Biochemist: This site on a DUF222 domain-containing protein from Acidimicrobiia mixes lysines, an arginine and a glutamate with nonpolar patches of helix. How does a nanobody cover the greasy parts without stranding a charge?

The target is MTSYEDLIAAAEHDYARGEFKRAHITFGEALACGGPANYCRRMRGICSRRVGEQRLQKAIDHPDHPAAFLNQAAKWLAKSEANLEAALEDASDGERGQIRLEQARTEETIARFVKMSGGDPERRLAAARSHRQEGLEPLPQP

The starting nanobody is QVQLVESGGGLVQAEGSLRLSCLVSGDTDDAYAMGWYRQAPGKQREFVARIIYSGGIKYADSVRGRFTISKDNSKKTLYLQMGSLQPEDTAVYYCRLDDDDTYWGQGTQVTVSS

Modelled complex:
Amino acid sequence: MTSYEDLIAAAEHDYARGEFKRAHITFGEALACGGPANYCRRMRGICSRRVGEQRLQKAIDHPDHPAAFLNQAAKWLAKSEANLEAALEDASDGERGQIRLEQARTEETIARFVKMSGGDPERRLAAARSHRQEGLEPLPQP
Amino acid sequence: QVQLVESGGGLVQAEGSLRLSCLVSGDTDDAYAMGWYRQAPGKQREFVARIIYSGGIKYADSVRGRFTISKDNSKKTLYLQMGSLQPEDTAVYYCRLDDDDTYWGQGTQVTVSS
């Protein structure tokens, strides 16, 4: 019987090795097995952004035919948005800051995609700044 | 988009057997779970069986030992082998696939007569 704890450990191992698509799938398996939804969805959001980044890099590396890689990047960045928004819905106050910072990183990556696709990235960059402001909390003074 | 089409339902006598199939089409590159649910008249849809990407399987207690879930990746088909069927198993059976979204088939009717 496969436990969600074992699946999370496997997904974290794959993440550490840069296997972001596999980690994304394995965090989903952990969800299906009753794993902590906020954590698994946050990690799926991070993993899918990292896959999107790899696809953007492939578009840069293949300037003669970038469109397929850009389409893949768009798909994975949309997955990142959906997962991070879902993780935010049930997050504790402590978890919200981390999720907001990851949303900002995803918006910044989407802004890169928009710019590479010939669009104006400013709306996405503004969203990223808003998320970063909401994600930062004053630290207690020692 | 993912599409799911169930088949194999029908009328069967108690203690009989049926095999349900779910043909999967579309982009399933990052799917992490597939399964079967059922809904009897006037009841909520309930879990029957699930298989995750790595192969782990779970059954509802009411069907364990009688039903077997399996998949054939080359045919893009999920199966539910149902044995020792009882009238209480009468329901519409739905195929489900999970990625970031949840996809449902249209269902196939299974009717078990006494």
């Amino acid at each position: 019987m496969t436990s969600y704890e074992d699946l999370i450990a496997a997904a974290e191992h794959d993440y550490a090795r840069g296997e972001f698509k596999r980690a994304h799938i394995t965090f989903g398996e952990a969800l299906a097995c009753g794993g902590p939804a906020n954590y698994c969805r946050r990690m799926r959001g991070i993993c899918s952004r990292r896959v999107g980044e790899q696809r953007l890099q492939k578009a840069i590396d293949h300037p003669d035919h970038p469109a397929a890689f850009l389409n893949q990047a768009a798909k994975w960045l949309a997955k990142s948005e959906a997962n991070l928004e879902a993780a935010l819905e049930d997050a504790s106050d402590g978890e919200r800051g981390q999720i907001r910072l990851e949303q900002a990183r995803t918006e910044e990556t989407i802004a890169r995609f928009v710019k590479m696709s010939g669009g104006d990235p400013e709306r996405r960059l503004a969203a990223a700044r808003s998320h970063r402001q909401e994600g930062l909390e004053p630290l207690p003074q020692p | 988009q993912v599409q799911l089409v169930e088949s194999g339902g029908g009328l069967v006598q108690a203690e009989g057997s049926l095999r349900l199939s779910c043909l999967v089409s579309g982009d399933t590159d990052d799917a992490y779970a597939m399964g079967w649910y059922r809904q009897a008249p006037g009841k909520q849809r309930e879990f029957v069986a699930r298989i995750i990407y790595s192969g782990g399987i779970k059954y509802a207690d009411s069907v364990r030992g009688r039903f077997t879930i399996s998949k054939d990746n080359s045919k893009k088909t999920l199966y539910l082998q149902m044995g020792s069927l009882q009238p209480e198993d009468t329901a519409v059976y739905y195929c489900r696939l999970d990625d970031d979204d949840t996809y449902w088939g249209q269902g196939t009717q299974v009717t078990v007569s006494s």

Structural biologist: Mutants offer clues. All the structures and outcomes here are computed predictions, untested by experiment. Numbering runs sequentially along each chain, with no antibody scheme.

Biochemist: What happens with glutamine in place of the binder's Tyr32?

Structural biologist: That CDR1 tyrosine lies against the target's Ile25, Gly28, Glu29, Ala32 and Arg44. Predicted affinity is far lower, and no reliable binding mode emerges. Glutamine probably cannot cover the helix as a broad ring does.

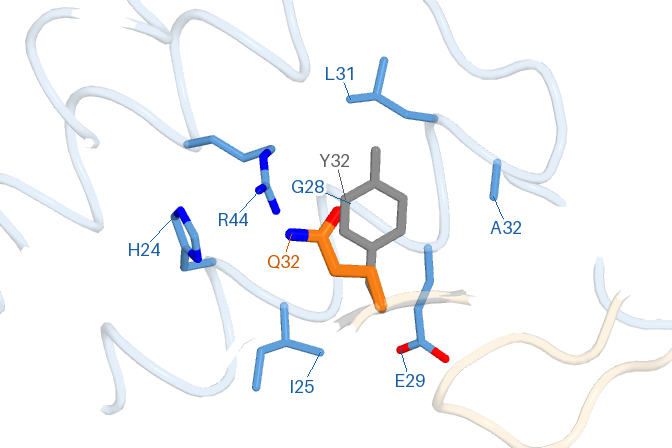
Glutamine in place of Tyr32 is overlaid on the parent pose near target Gly28, Ala32 and Arg44, with the old side chain gray, the new one orange and target residues blue. Here and below, any dashes link polar atoms that lie close in one sampled model; a bond that most other predictions lack is treated as absent in the text.

Biochemist: And phenylalanine in place of Ala33, next along CDR1?

Structural biologist: The alanine only grazes target Ala32. The mutation is predicted to diminish binding sharply, leaving the complex uncertain. There may be no room for a ring.

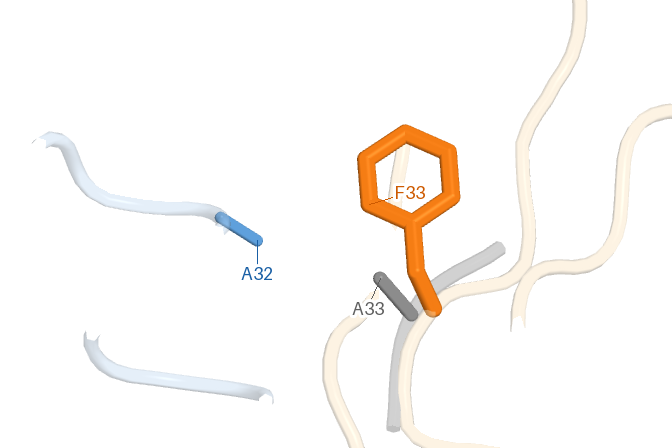
Phenylalanine in place of Ala33 appears beside target Ala32.

Biochemist: What about asparagine in place of the binder's Tyr32?

Structural biologist: This removes the ring lying over target Gly28 and its neighbors, and predicted affinity is much lower. The mutant has no convincing placement, presumably because a short amide covers too little.

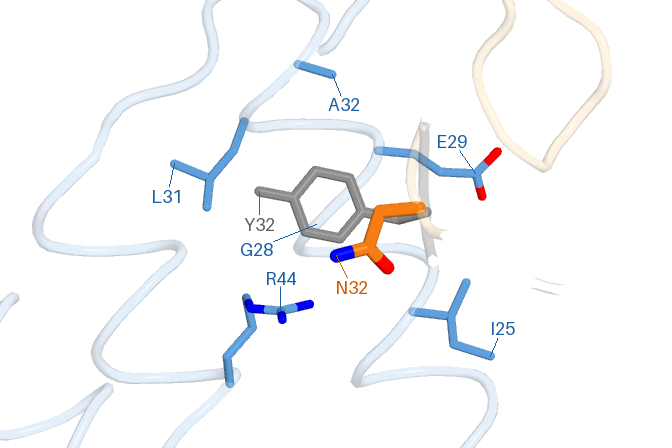
Asparagine in place of Tyr32 is overlaid on the parent pose near target Gly28 and Ala32.

Biochemist: And lysine in place of that same Tyr32, whose contacts include target Glu29?

Structural biologist: It is predicted to diminish binding greatly, with no dependable pose. A possible charge pair apparently cannot replace flat packing.

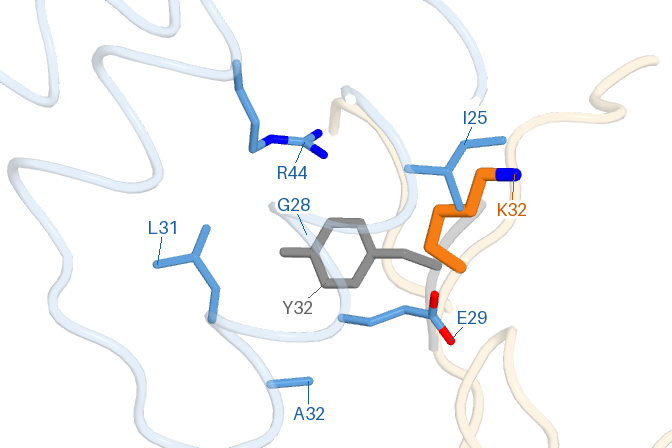
Lysine in place of Tyr32 is overlaid on the parent pose near target Glu29 and Arg44.

Biochemist: How does serine in place of Asp29 in CDR1 fare?

Structural biologist: The aspartate forms a salt bridge with target Lys21. Predicted affinity is far lower, and the binder's position becomes unclear. That charge pair probably helps anchor the loop.

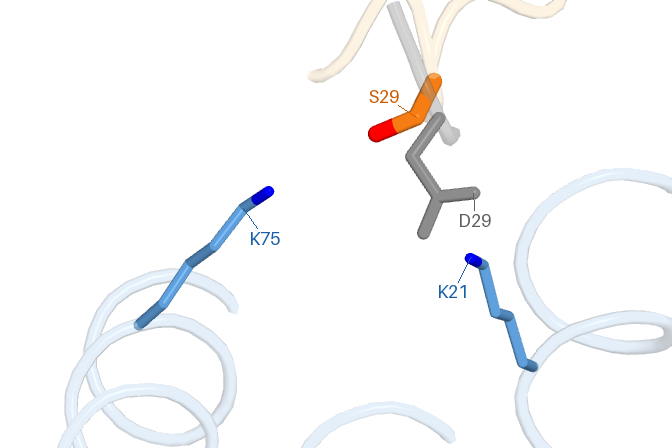
Serine in place of Asp29 is shown with target Lys21 and Lys75.

Biochemist: In CDR2, what about phenylalanine in place of Tyr53?

Structural biologist: The tyrosine rests on target Ile25 and Glu29, and its backbone hydrogen-bonds to that glutamate. This mutant's predicted affinity is much lower, with no trustworthy pose. Only a hydroxyl is lost, suggesting that a polar tip matters, though the contacts don't show why.

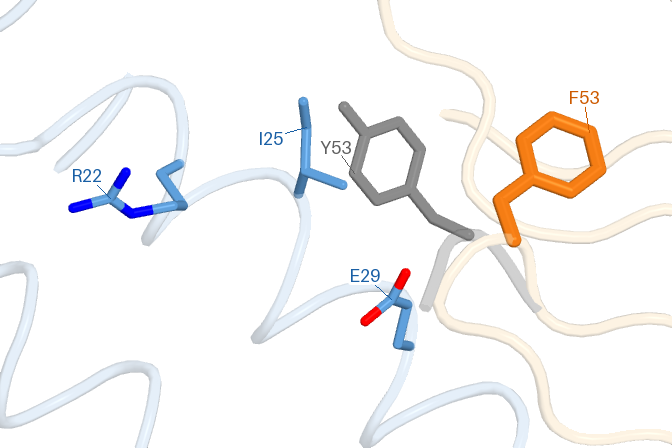
Phenylalanine in place of Tyr53 appears with target Arg22, Ile25 and Glu29.

Biochemist: And arginine in place of Tyr53, against the same target Ile25 and Glu29?

Structural biologist: That is predicted to boost binding, and the mutant becomes the parent sequence. Arginine keeps both the packing and the backbone hydrogen bond. Its long, positively tipped side chain may suit the glutamate's surroundings, although no new salt bridge appears.

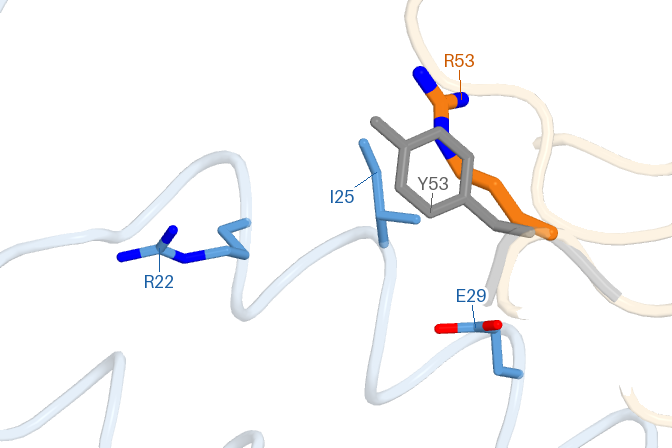
Arginine in place of Tyr53 appears with target Arg22, Ile25 and Glu29.

Biochemist: What does aspartate in place of the binder's Ser54 do?

Structural biologist: This CDR2 serine hydrogen-bonds to target Glu29 through both backbone and side chain. Predicted affinity is far lower, and no clear arrangement remains. Trading a donor for a negative charge probably repels the glutamate.

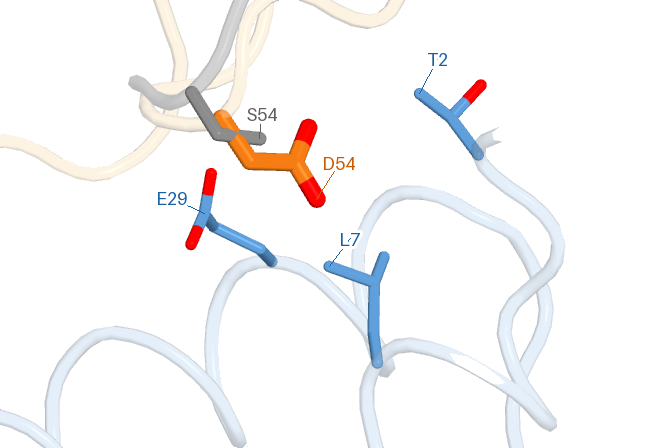
Aspartate in place of Ser54 is overlaid on the parent pose near target Leu7 and Glu29.

Biochemist: And aspartate in place of Arg50, also in CDR2?

Structural biologist: The arginine just brushes target Ala32 and Cys33. The mutation is predicted to diminish binding. Aspartate makes no lasting contact, while binder Lys58 gains a hydrogen bond to the backbone of target Ala32. These contacts don't explain the loss.

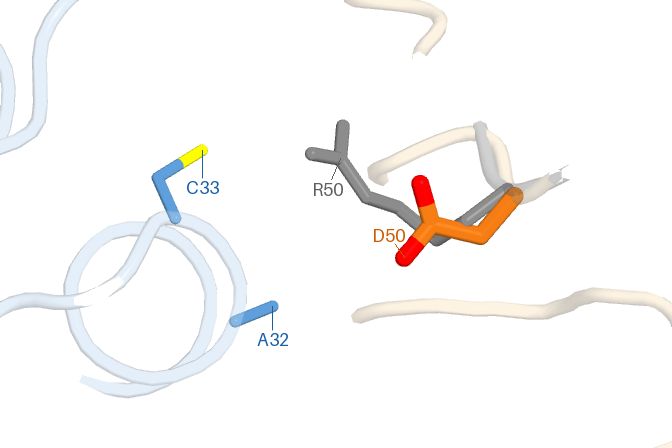
Aspartate in place of Arg50 is shown with target Ala32 and Cys33.

Biochemist: What about tyrosine in place of Asp29, the binder's partner for target Lys21?

Structural biologist: Predicted affinity is much lower. The nanobody sits differently, and the tyrosine finds no stable partner. As with serine, losing the salt bridge is the likely cause.

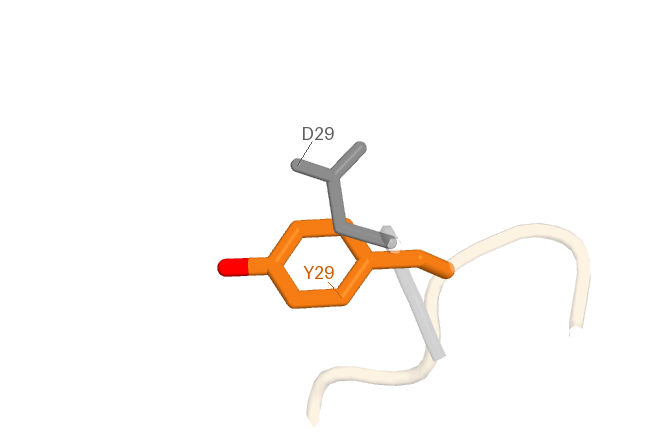
Tyrosine in place of Asp29 is shown with the parent binder overlaid on the mutant's pose.

Biochemist: How about histidine in place of the binder's Arg53?

Structural biologist: Arginine lies along target Ile25 and Glu29, with its backbone bonded to the latter. Histidine is predicted to diminish binding severely and yields no credible complex. It may be too short to put a polar group where arginine or tyrosine can.

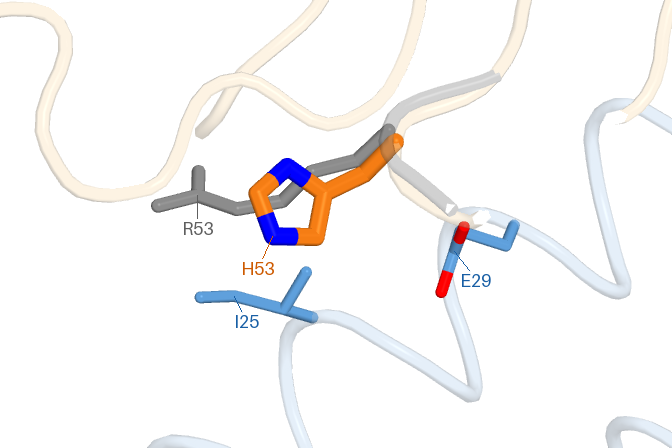
Histidine in place of Arg53 is overlaid on the parent pose near target Ile25 and Glu29.

Biochemist: In CDR3, what happens with glutamate in place of Asp100?

Structural biologist: The aspartate forms salt bridges with target Arg44 and Lys79, leans on that lysine, and hydrogen-bonds to target His24 and Asn83. Predicted affinity is essentially unchanged, so the parent sequence keeps aspartate. Glutamate preserves those interactions and also touches target Ala82, suggesting that the carboxylate matters more than its exact reach.

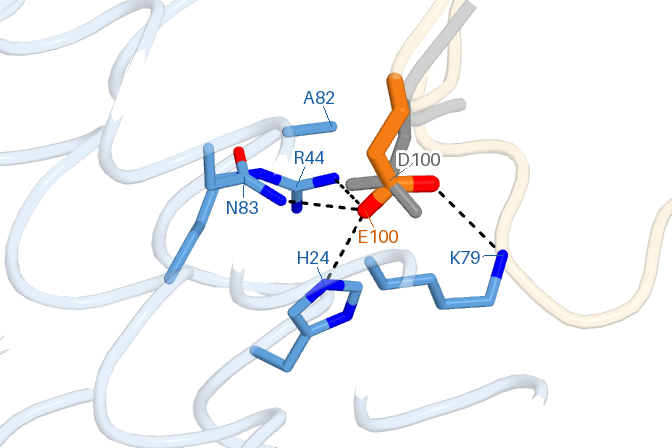
Glutamate in place of Asp100 appears among target His24, Arg44, Lys79, Ala82 and Asn83.

Biochemist: And proline in place of Ile52 in CDR2?

Structural biologist: Isoleucine nestles against target Glu29 and Cys33. With proline, predicted affinity is far lower. Of that packing, only the Cys33 contact survives, and binder Arg53 loses its backbone hydrogen bond to Glu29 while gaining a salt bridge to it. Proline probably distorts the loop at a cost the bridge cannot repay.

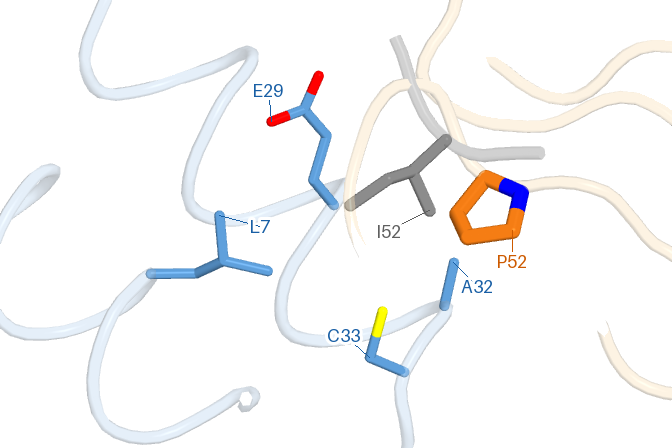
Proline in place of Ile52 is shown with target Glu29, Ala32 and Cys33.

Biochemist: What about tyrosine in place of that Ile52, beside target Glu29 and Cys33?

Structural biologist: It is predicted to diminish binding greatly, and the pose is unresolved. The ring may be too bulky for this spot.

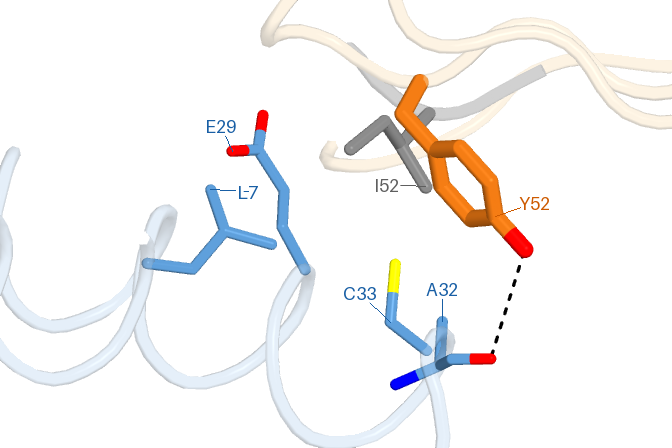
Tyrosine in place of Ile52 is shown with target Leu7, Glu29 and Cys33.

Biochemist: And glycine in place of Asp101 in CDR3?

Structural biologist: That aspartate has no persistent contact with the target. Predicted affinity is higher, so this mutant, which also carries Arg53, becomes the parent sequence. Glycine has no steady partner either, but binder Asp30 gains a hydrogen bond to target His24 and packing against Ile25. The effect looks indirect, perhaps because added flexibility or a removed charge lets the loops settle.

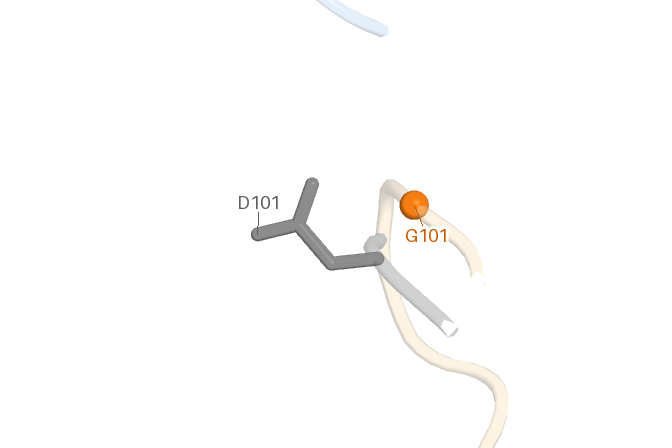
Glycine in place of Asp101 is shown with no target residue near enough to draw.

Biochemist: What does phenylalanine in place of the binder's Tyr32 do?

Structural biologist: In this parent sequence, tyrosine covers target Gly28, Glu29, Ala32 and Arg44. Predicted affinity is lower, so tyrosine stays. Phenylalanine keeps those contacts, but binder Asp30 loses its hydrogen bond to target His24. The ring seems to supply the packing, while the hydroxyl may help organize nearby polar groups.

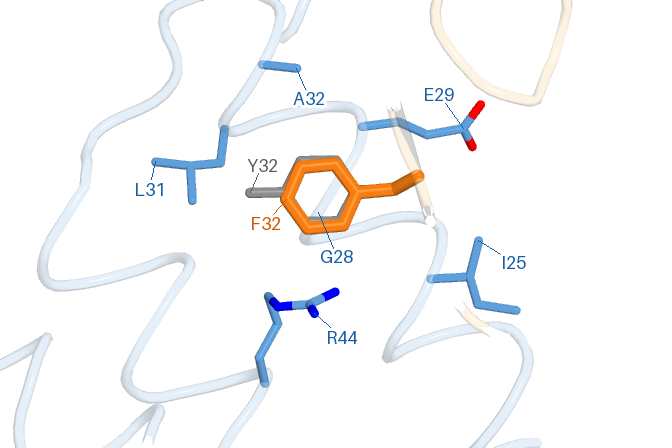
Phenylalanine in place of Tyr32 appears with target Gly28, Glu29, Ala32 and Arg44.

Biochemist: Which design comes out best overall?

Structural biologist: The one with arginine in place of Tyr53 and glycine in place of Asp101. Its predicted affinity is far higher than the starting nanobody's, and its interface is modelled with confidence.

Its sequence is QVQLVESGGGLVQAEGSLRLSCLVSGDTDDAYAMGWYRQAPGKQREFVARIIRSGGIKYADSVRGRFTISKDNSKKTLYLQMGSLQPEDTAVYYCRLDDDGTYWGQGTQVTVSS

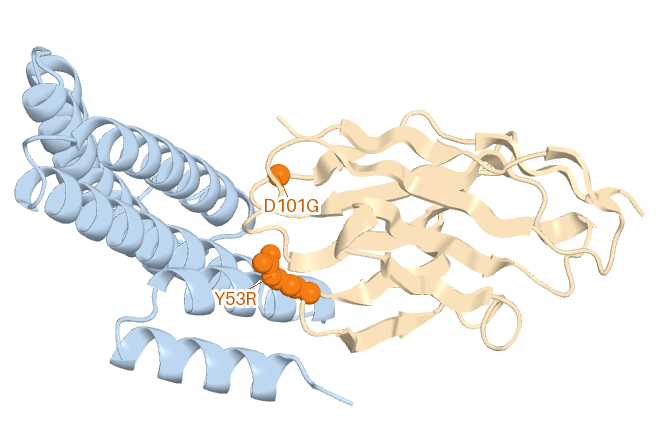
The final complex shows the target in pale blue and the binder in pale orange, with the mutated positions Arg53 and Gly101 as orange spheres.

Biochemist: So what does this target want from a binder?

Structural biologist: The predictions favor carboxylates facing its basic residues: binder Asp27 at target Lys75, Asp29 at Lys21, Asp30 at Lys79, and aspartate or glutamate at position 100 against Arg44 and Lys79. They favor tyrosine at binder position 32, spread over the helix around target Gly28. Around target Glu29, they prefer binder Ile52 for compact nonpolar packing, Arg53 for a long side chain with a polar tip, and Ser54 for hydrogen bonds. Glycine is preferred to aspartate at binder position 101, away from direct contact.

On the binder, they argue against losing the ring or hydroxyl at 32, removing the charge at 29, adding bulky rings at 33 or 52, and placing proline at 52, phenylalanine or histidine at 53, or aspartate at 50 or 54.